The target is Stage II sporulation protein E.

Target sequence: MNTDDKIKNLLIFSGTPSDSSEDFEYAEFFKNFVGKKIICGGSTASYISRELKIPIKMPNAKMSIDGLPPSFVMDGVNLVTEGVLTLSKAVEYLKTERVIGIDNPAGKLVEFLIDSDFISFVVGTGLNMNKINVLKLKSRKEIIDEIVLILQKKYSKKVSVQYIQ

Starting binder sequence: MLSIDEAAEILINEGDFQNEGILEVLKEHPEEVIELVKKKLKEQGLEALAYNITYLIKFVVKELKQ

All structures and outcomes here are computed predictions, and none has been measured.

## Mutant 1

Q: Please excuse the basic question, but what does changing the binder's tyrosine 51 to aspartate, asparagine 52 to histidine and tyrosine 55 to phenylalanine do to predicted affinity?

A: Reduces it. In the binder's fourth helix, Tyr51 lies against target Asn32 and Val34, Asn52 touches Phe33 and hydrogen-bonds to the Val34 backbone, and Tyr55 meets Phe29. The mutant has no reliable placement, and the three changes cannot be judged separately.

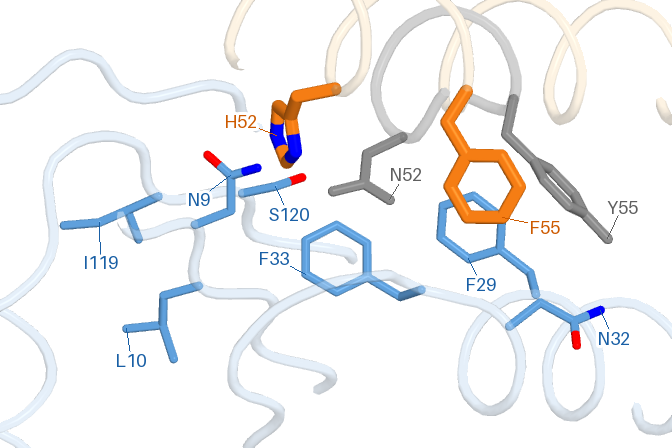
Asparagine 52 to histidine and tyrosine 55 to phenylalanine near target Phe29, Asn32 and Phe33, with old side chains gray, new ones orange and target residues blue. Here and below, any dashes link polar atoms that lie close in one sampled model; only those that persist from model to model count as bonds in the text.

## Mutant 2

Q: Sort alanine 48 to glycine into one of three bins: predicted stronger binder, weaker binder, or no change.

A: Stronger binder, and the new running best. This fourth-helix position trades contact with target Val34 for a backbone hydrogen bond to Asp5. Losing the methyl group may let the helix approach more closely.

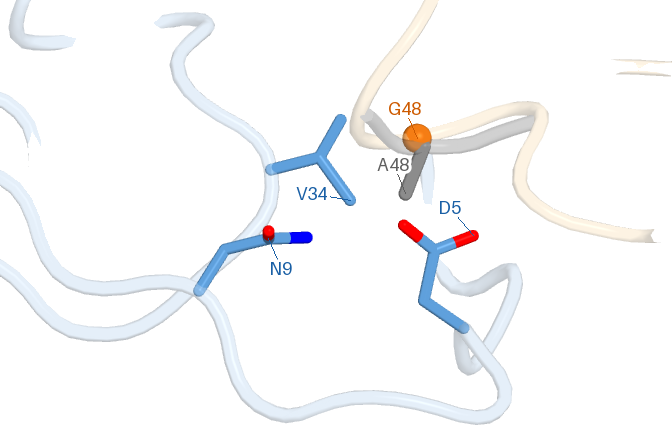
Alanine 48 to glycine beside target Asp5 and Val34.

## Mutant 3

Q: How do glycine 15 to serine, phenylalanine 59 to arginine and valine 60 to isoleucine change predicted affinity?

A: They probably lower it greatly. Loop residue Gly15 grazes target Val159 to Val161, while in the fourth helix Phe59 covers Glu25, Tyr26 and Phe29, and Val60 meets Gln162. The mutant's position is uncertain. Putting a charge against the target's aromatic rings is one plausible cause.

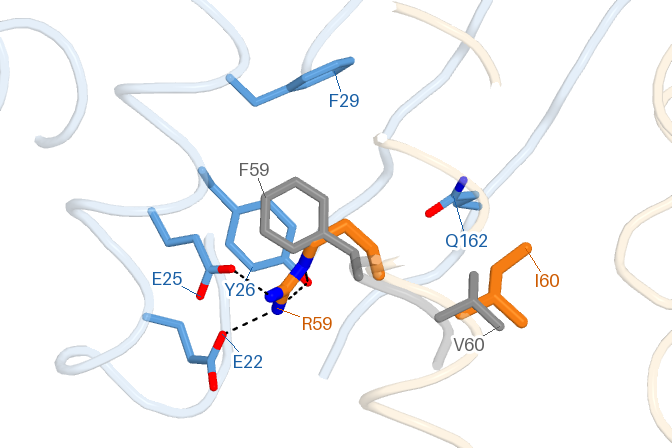
Phenylalanine 59 to arginine and valine 60 to isoleucine near target Tyr26, Phe29 and Gln162.

## Mutant 4

Q: Which direction does predicted binding move with glycine 48 to aspartate?

A: Sharply downward, with no dependable bound structure. Gly48 hydrogen-bonds through its backbone to target Asp5, so an aspartate likely brings both crowding and charge repulsion.

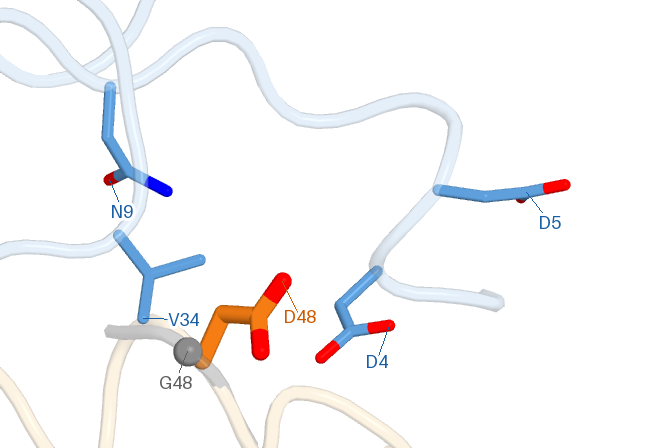
Glycine 48 to aspartate near target Asp4, Asp5 and Val34.

## Mutant 5

Q: What do glycine 45 to tryptophan, glycine 48 to arginine and tyrosine 51 to serine do to predicted affinity?

A: They reduce it greatly, leaving the placement unresolved. Loop residue Gly45 and Gly48 both sit by target Asp5, and Tyr51 rests on Asn32. Arginine complements Asp5 in charge, but added bulk or the lost ring may outweigh that.

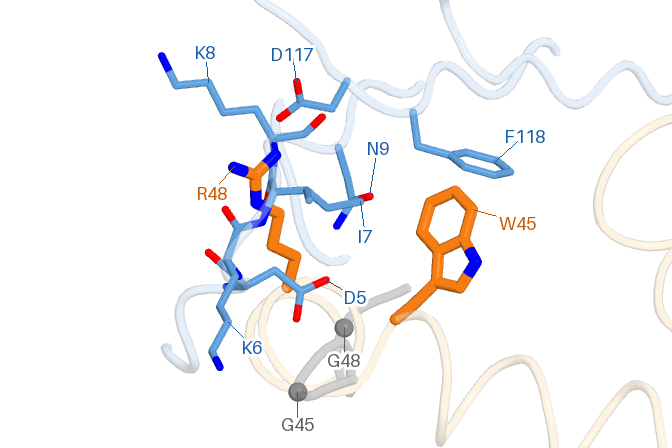
Glycine 48 to arginine and glycine 45 to tryptophan near target Asp5 and Ile7, overlaid on the earlier pose.

## Mutant 6

Q: Sort glutamate 14 to aspartate with glutamine 18 to histidine: predicted stronger binder, weaker binder, or no change?

A: Essentially no change, so the running best stays. First-helix position 14 brushes target Val159 and now also Gln152. Loop position 18 brushes Tyr163 and now also Val161 and Gln162. Such light contacts seem to count for little.

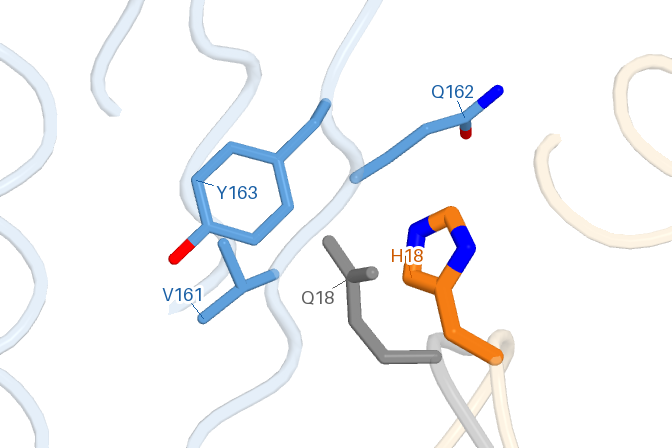
Glutamine 18 to histidine beside target Val161, Gln162 and Tyr163.

## Mutant 7

Q: How do glycine 15 to serine and leucine 56 to glycine change predicted affinity?

A: They probably lower it greatly, and no convincing complex emerges. Gly15 borders the target strand around Ser160, and fourth-helix Leu56 lies on target Phe29. Glycine removes that hydrophobic contact and may loosen the helix, though serine could also contribute.

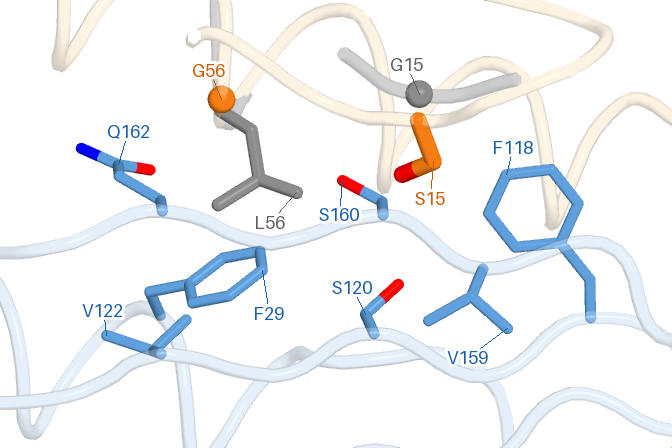
Glycine 15 to serine and leucine 56 to glycine near target Phe29 and Ser160, overlaid on the earlier pose.

## Mutant 8

Q: Which direction does predicted binding move with glycine 15 to alanine and tyrosine 51 to phenylalanine?

A: Upward, and both are carried forward. Where Gly15 only skims the target, Ala15 settles against Phe118 and Ser160. Phe51 keeps the contact with target Asn32. The methyl group may fill a small gap, although neither change is tried alone.

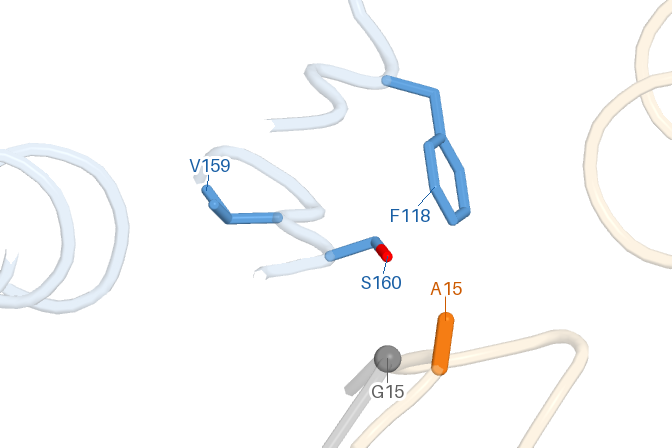
Glycine 15 to alanine beside target Phe118 and Ser160.

## Mutant 9

Q: What do alanine 15 to threonine and leucine 49 to methionine do to predicted affinity?

A: They reduce it greatly, with no trustworthy placement. Ala15 and fourth-helix Leu49 both touch target Phe118, and Leu49 also reaches Ile7. Branched threonine or longer methionine may fit this patch poorly.

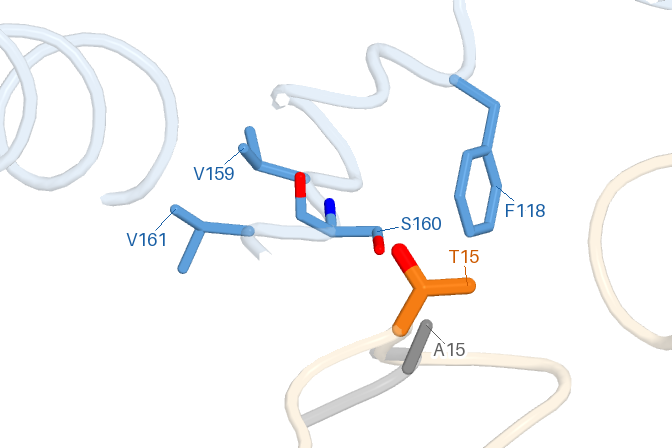
Alanine 15 to threonine near target Phe118 and Ser160, overlaid on the earlier pose.

## Mutant 10

Q: Sort glutamine 18 to leucine, leucine 46 to serine and asparagine 52 to aspartate, taken together: predicted stronger binder, weaker binder, or no change?

A: A much weaker binder, of uncertain placement. In the running best, Gln18 meets target Tyr163, loop residue Leu46 meets Lys6 and Ile7, and Asn52 hydrogen-bonds to the Val34 backbone. Aspartate lacks asparagine's hydrogen-bond donor and serine offers little hydrophobic surface, so either could matter.

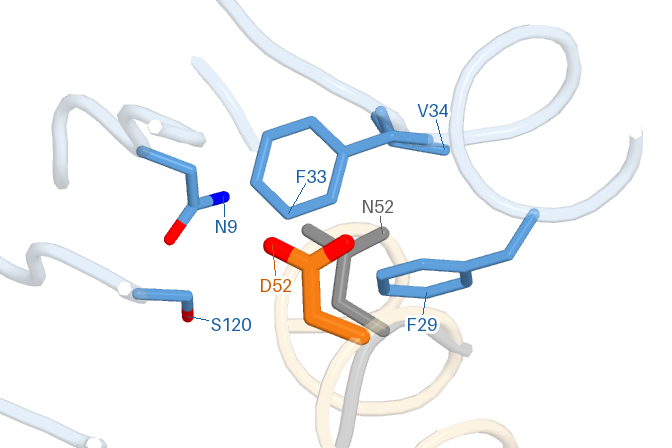
Asparagine 52 to aspartate near target Phe33 and Val34, overlaid on the earlier pose.

## Mutant 11

Q: How do phenylalanine 17 to tyrosine, leucine 46 to arginine and phenylalanine 59 to isoleucine change predicted affinity?

A: They probably lower it. Loop position 17 goes from light contact with target Ser160 and Val161 to firmer contact with Ser160 and Gln162. Arg46 merely grazes Ile7, and Ile59 keeps Tyr26 and Phe29 but trades Glu25 for Gln162.

Binder Leu49 leaves target Ile7 and Phe118, and binder Ala15 leaves Ser160. These losses apparently outweigh new links from binder Glu14, Tyr55 and Leu56 to target Lys158, Glu25 and Ser120, respectively.

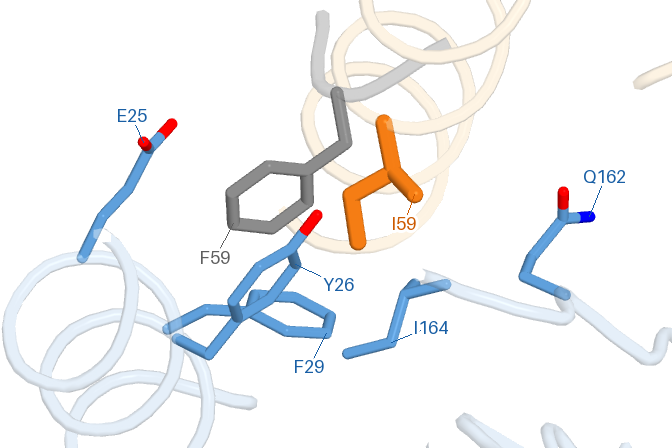
Phenylalanine 59 to isoleucine beside target Tyr26, Phe29 and Gln162.

## Mutant 12

Q: Which direction does predicted binding move with alanine 15 to tyrosine, asparagine 52 to valine and tyrosine 55 to arginine?

A: Steeply downward, without a credible bound structure. Tyrosine may crowd target Phe118, where Ala15 fits. Valine's side chain cannot hydrogen-bond to target Val34, and arginine removes a ring from target Phe29. Any could be responsible.

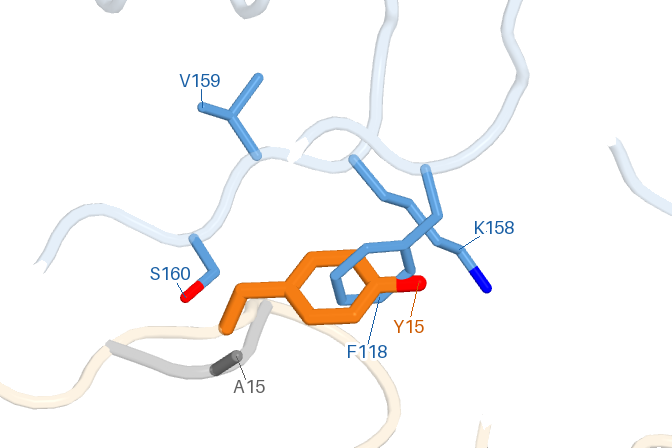
Alanine 15 to tyrosine near target Phe118 and Ser160, overlaid on the earlier pose.

## Mutant 13

Q: What do asparagine 13 to glutamate, leucine 23 to lysine and tyrosine 55 to tryptophan do to predicted affinity?

A: They raise it, giving a new running best. First-helix position 13 turns a glancing contact with target Lys158 into a salt bridge, and the larger Trp55 spans Glu28 as well as Phe29. Second-helix position 23 has no consistent target contact either way.

Binder Ala15 gains target Lys158 and Val159, and binder Gln18 hydrogen-bonds to the Val161 backbone, though binder Leu49 loses Ile7. Charge pairing and ring size may both help.

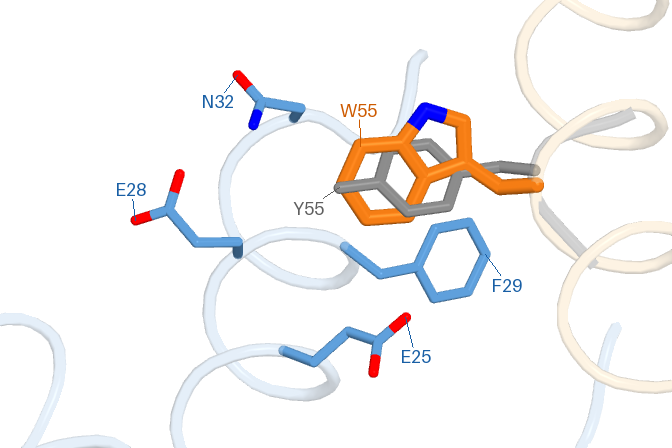
Tyrosine 55 to tryptophan beside target Glu28 and Phe29.

## Mutant 14

Q: Sort phenylalanine 17 to tyrosine, leucine 56 to threonine and lysine 62 to aspartate, taken together: predicted stronger binder, weaker binder, or no change?

A: A much weaker binder, which cannot be placed reliably. Phe17 rests on target Ser160, Leu56 on Phe29 and Gln162, and fourth-helix Lys62 forms salt bridges with Glu22 and Glu25. Aspartate would turn that attraction into repulsion, and threonine offers less hydrophobic surface.

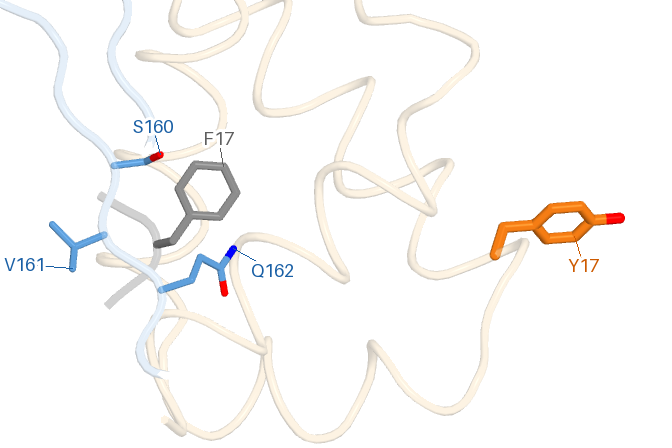
Phenylalanine 17 to tyrosine near target Ser160 and Gln162, overlaid on the earlier pose.

## Mutant 15

Q: How do asparagine 52 to lysine, leucine 56 to glutamate and valine 60 to leucine change predicted affinity?

A: They probably lower it greatly, leaving the complex ill-defined. Asn52 and Leu56 lie against target Phe33 and Phe29, where burying charges is likely costly. Val60 only brushes target Gln162 and seems a less likely cause.

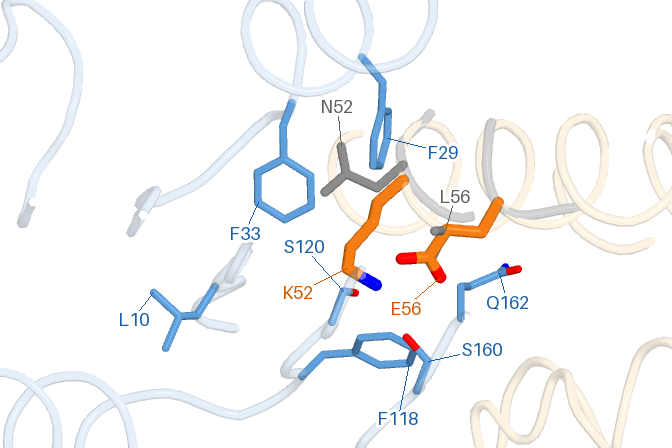
Asparagine 52 to lysine and leucine 56 to glutamate near target Phe29 and Phe33, overlaid on the earlier pose.

## Mutant 16

Q: Which direction does predicted binding move with glutamate 47 to glutamine, phenylalanine 51 to tryptophan and valine 60 to leucine?

A: Upward, and all three join the running best. Fourth-helix position 47, previously without lasting contact, gains a backbone hydrogen bond to target Asp5, perhaps because its negative charge is gone. Trp51 reaches Phe29 as well as Asn32, while Leu60 still just skims Gln162.

Binder Leu49 regains target Ile7, though binder Trp55 loses Glu28 and binder Glu63 sits near the like-charged Glu22. No single change can take the credit.

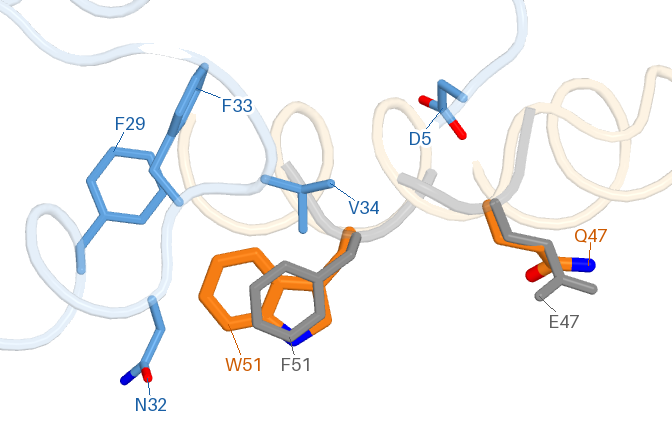
Phenylalanine 51 to tryptophan and glutamate 47 to glutamine near target Asp5, Phe29 and Asn32.

## Mutant 17

Q: What does asparagine 52 to glycine do to predicted affinity?

A: Reduces it greatly, and the placement becomes unreliable. Glycine removes the side chain that nestles against target Phe33 and Val34 and hydrogen-bonds to the Val34 backbone. This lone change suggests that Asn52 is an anchor, consistent with every other replacement tried there.

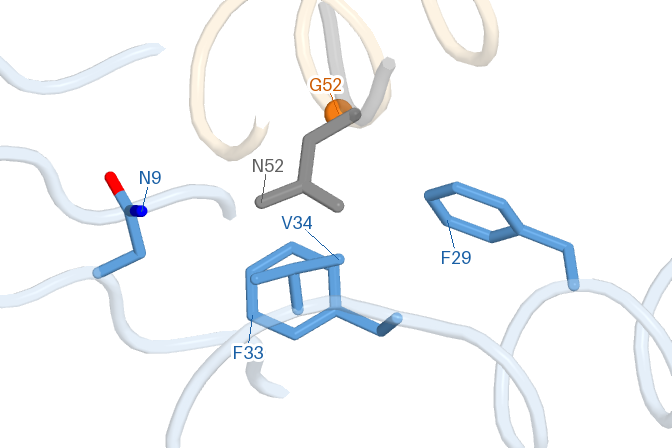
Asparagine 52 to glycine near target Phe33 and Val34, overlaid on the earlier pose.

## Mutant 18

Q: Sort phenylalanine 17 to aspartate, phenylalanine 59 to tyrosine and glutamine 66 to glutamate, taken together: predicted stronger binder, weaker binder, or no change?

A: A much weaker binder, with no settled position. Aspartate removes the ring on target Ser160, tyrosine adds a hydroxyl near Tyr26 and Phe29, and the last residue, which grazes Glu22, acquires a like charge. Their separate costs are unknown.

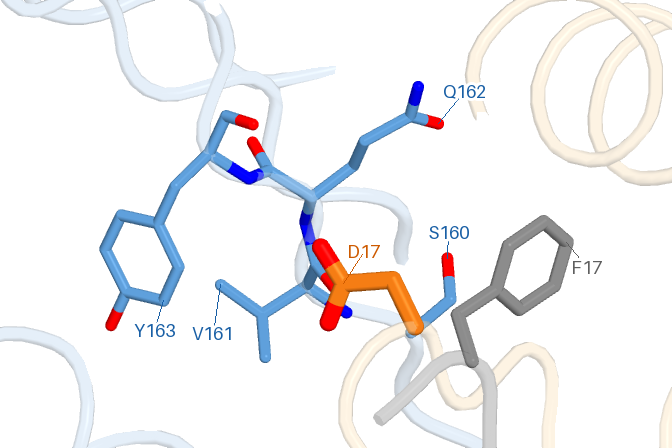
Phenylalanine 17 to aspartate near target Ser160 and Val161, overlaid on the earlier pose.

## Mutant 19

Q: How do lysine 62 to tyrosine and glutamate 63 to serine change predicted affinity?

A: They probably lower it greatly. Ser63, in the fourth helix, removes the like charge near target Glu22 and makes no regular contact. Tyr62 gives up the salt bridge to Glu25 and only brushes Glu22. The lost attraction appears to outweigh the relief.

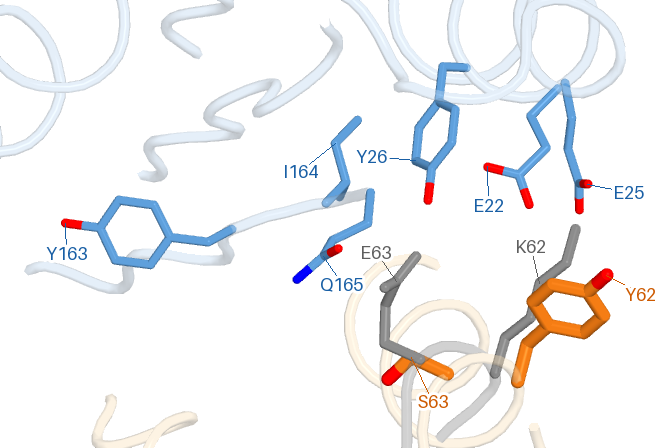
Glutamate 63 to serine and lysine 62 to tyrosine near target Glu22 and Glu25.

## The final design

Mutant 16 is the overall best, predicted to bind far better than the start, with a confidently modelled interface.

Final sequence: MLSIDEAAEILIEEADFQNEGIKEVLKEHPEEVIELVKKKLKEQGLQGLAWNITWLIKFLVKELKQ

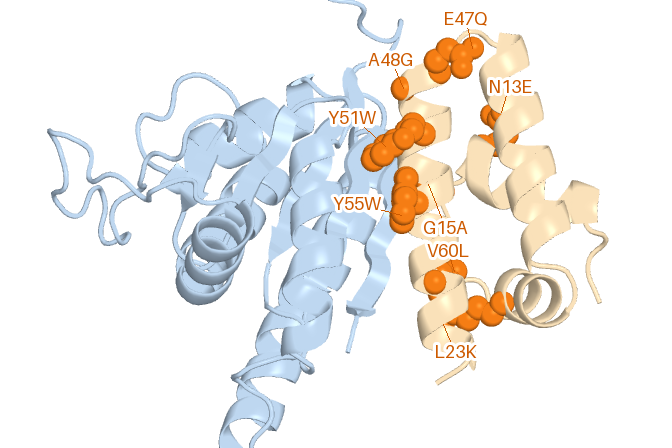
The final complex, with the target pale blue, the binder pale orange and side chains that differ from the start as orange spheres.

The predictions favor a fourth helix that covers target Phe29 with large hydrophobic side chains: Trp51, Trp55, Leu56 and Phe59. Binder Asn52 anchors it at the target's Val34 backbone. Gly48 and a neutral Gln47 suit the backbone approach to target Asp5, while binder Leu46 and Leu49 cover Ile7, with Leu49 also reaching Phe118.

Along the target strand from Lys158 to Tyr163, they favor the binder's small Ala15, aromatic Phe17 and hydrogen-bonding Gln18. At the edges, binder Glu13 pairs with target Lys158, and binder Lys62 with target Glu25.

The clearest things to avoid, each tried alone, are aspartate at binder position 48 and glycine at 52. Combined changes also caution against other replacements of Asn52, anything larger than alanine at 15, charged or small residues facing target Phe29, and losing the positive charge at 62.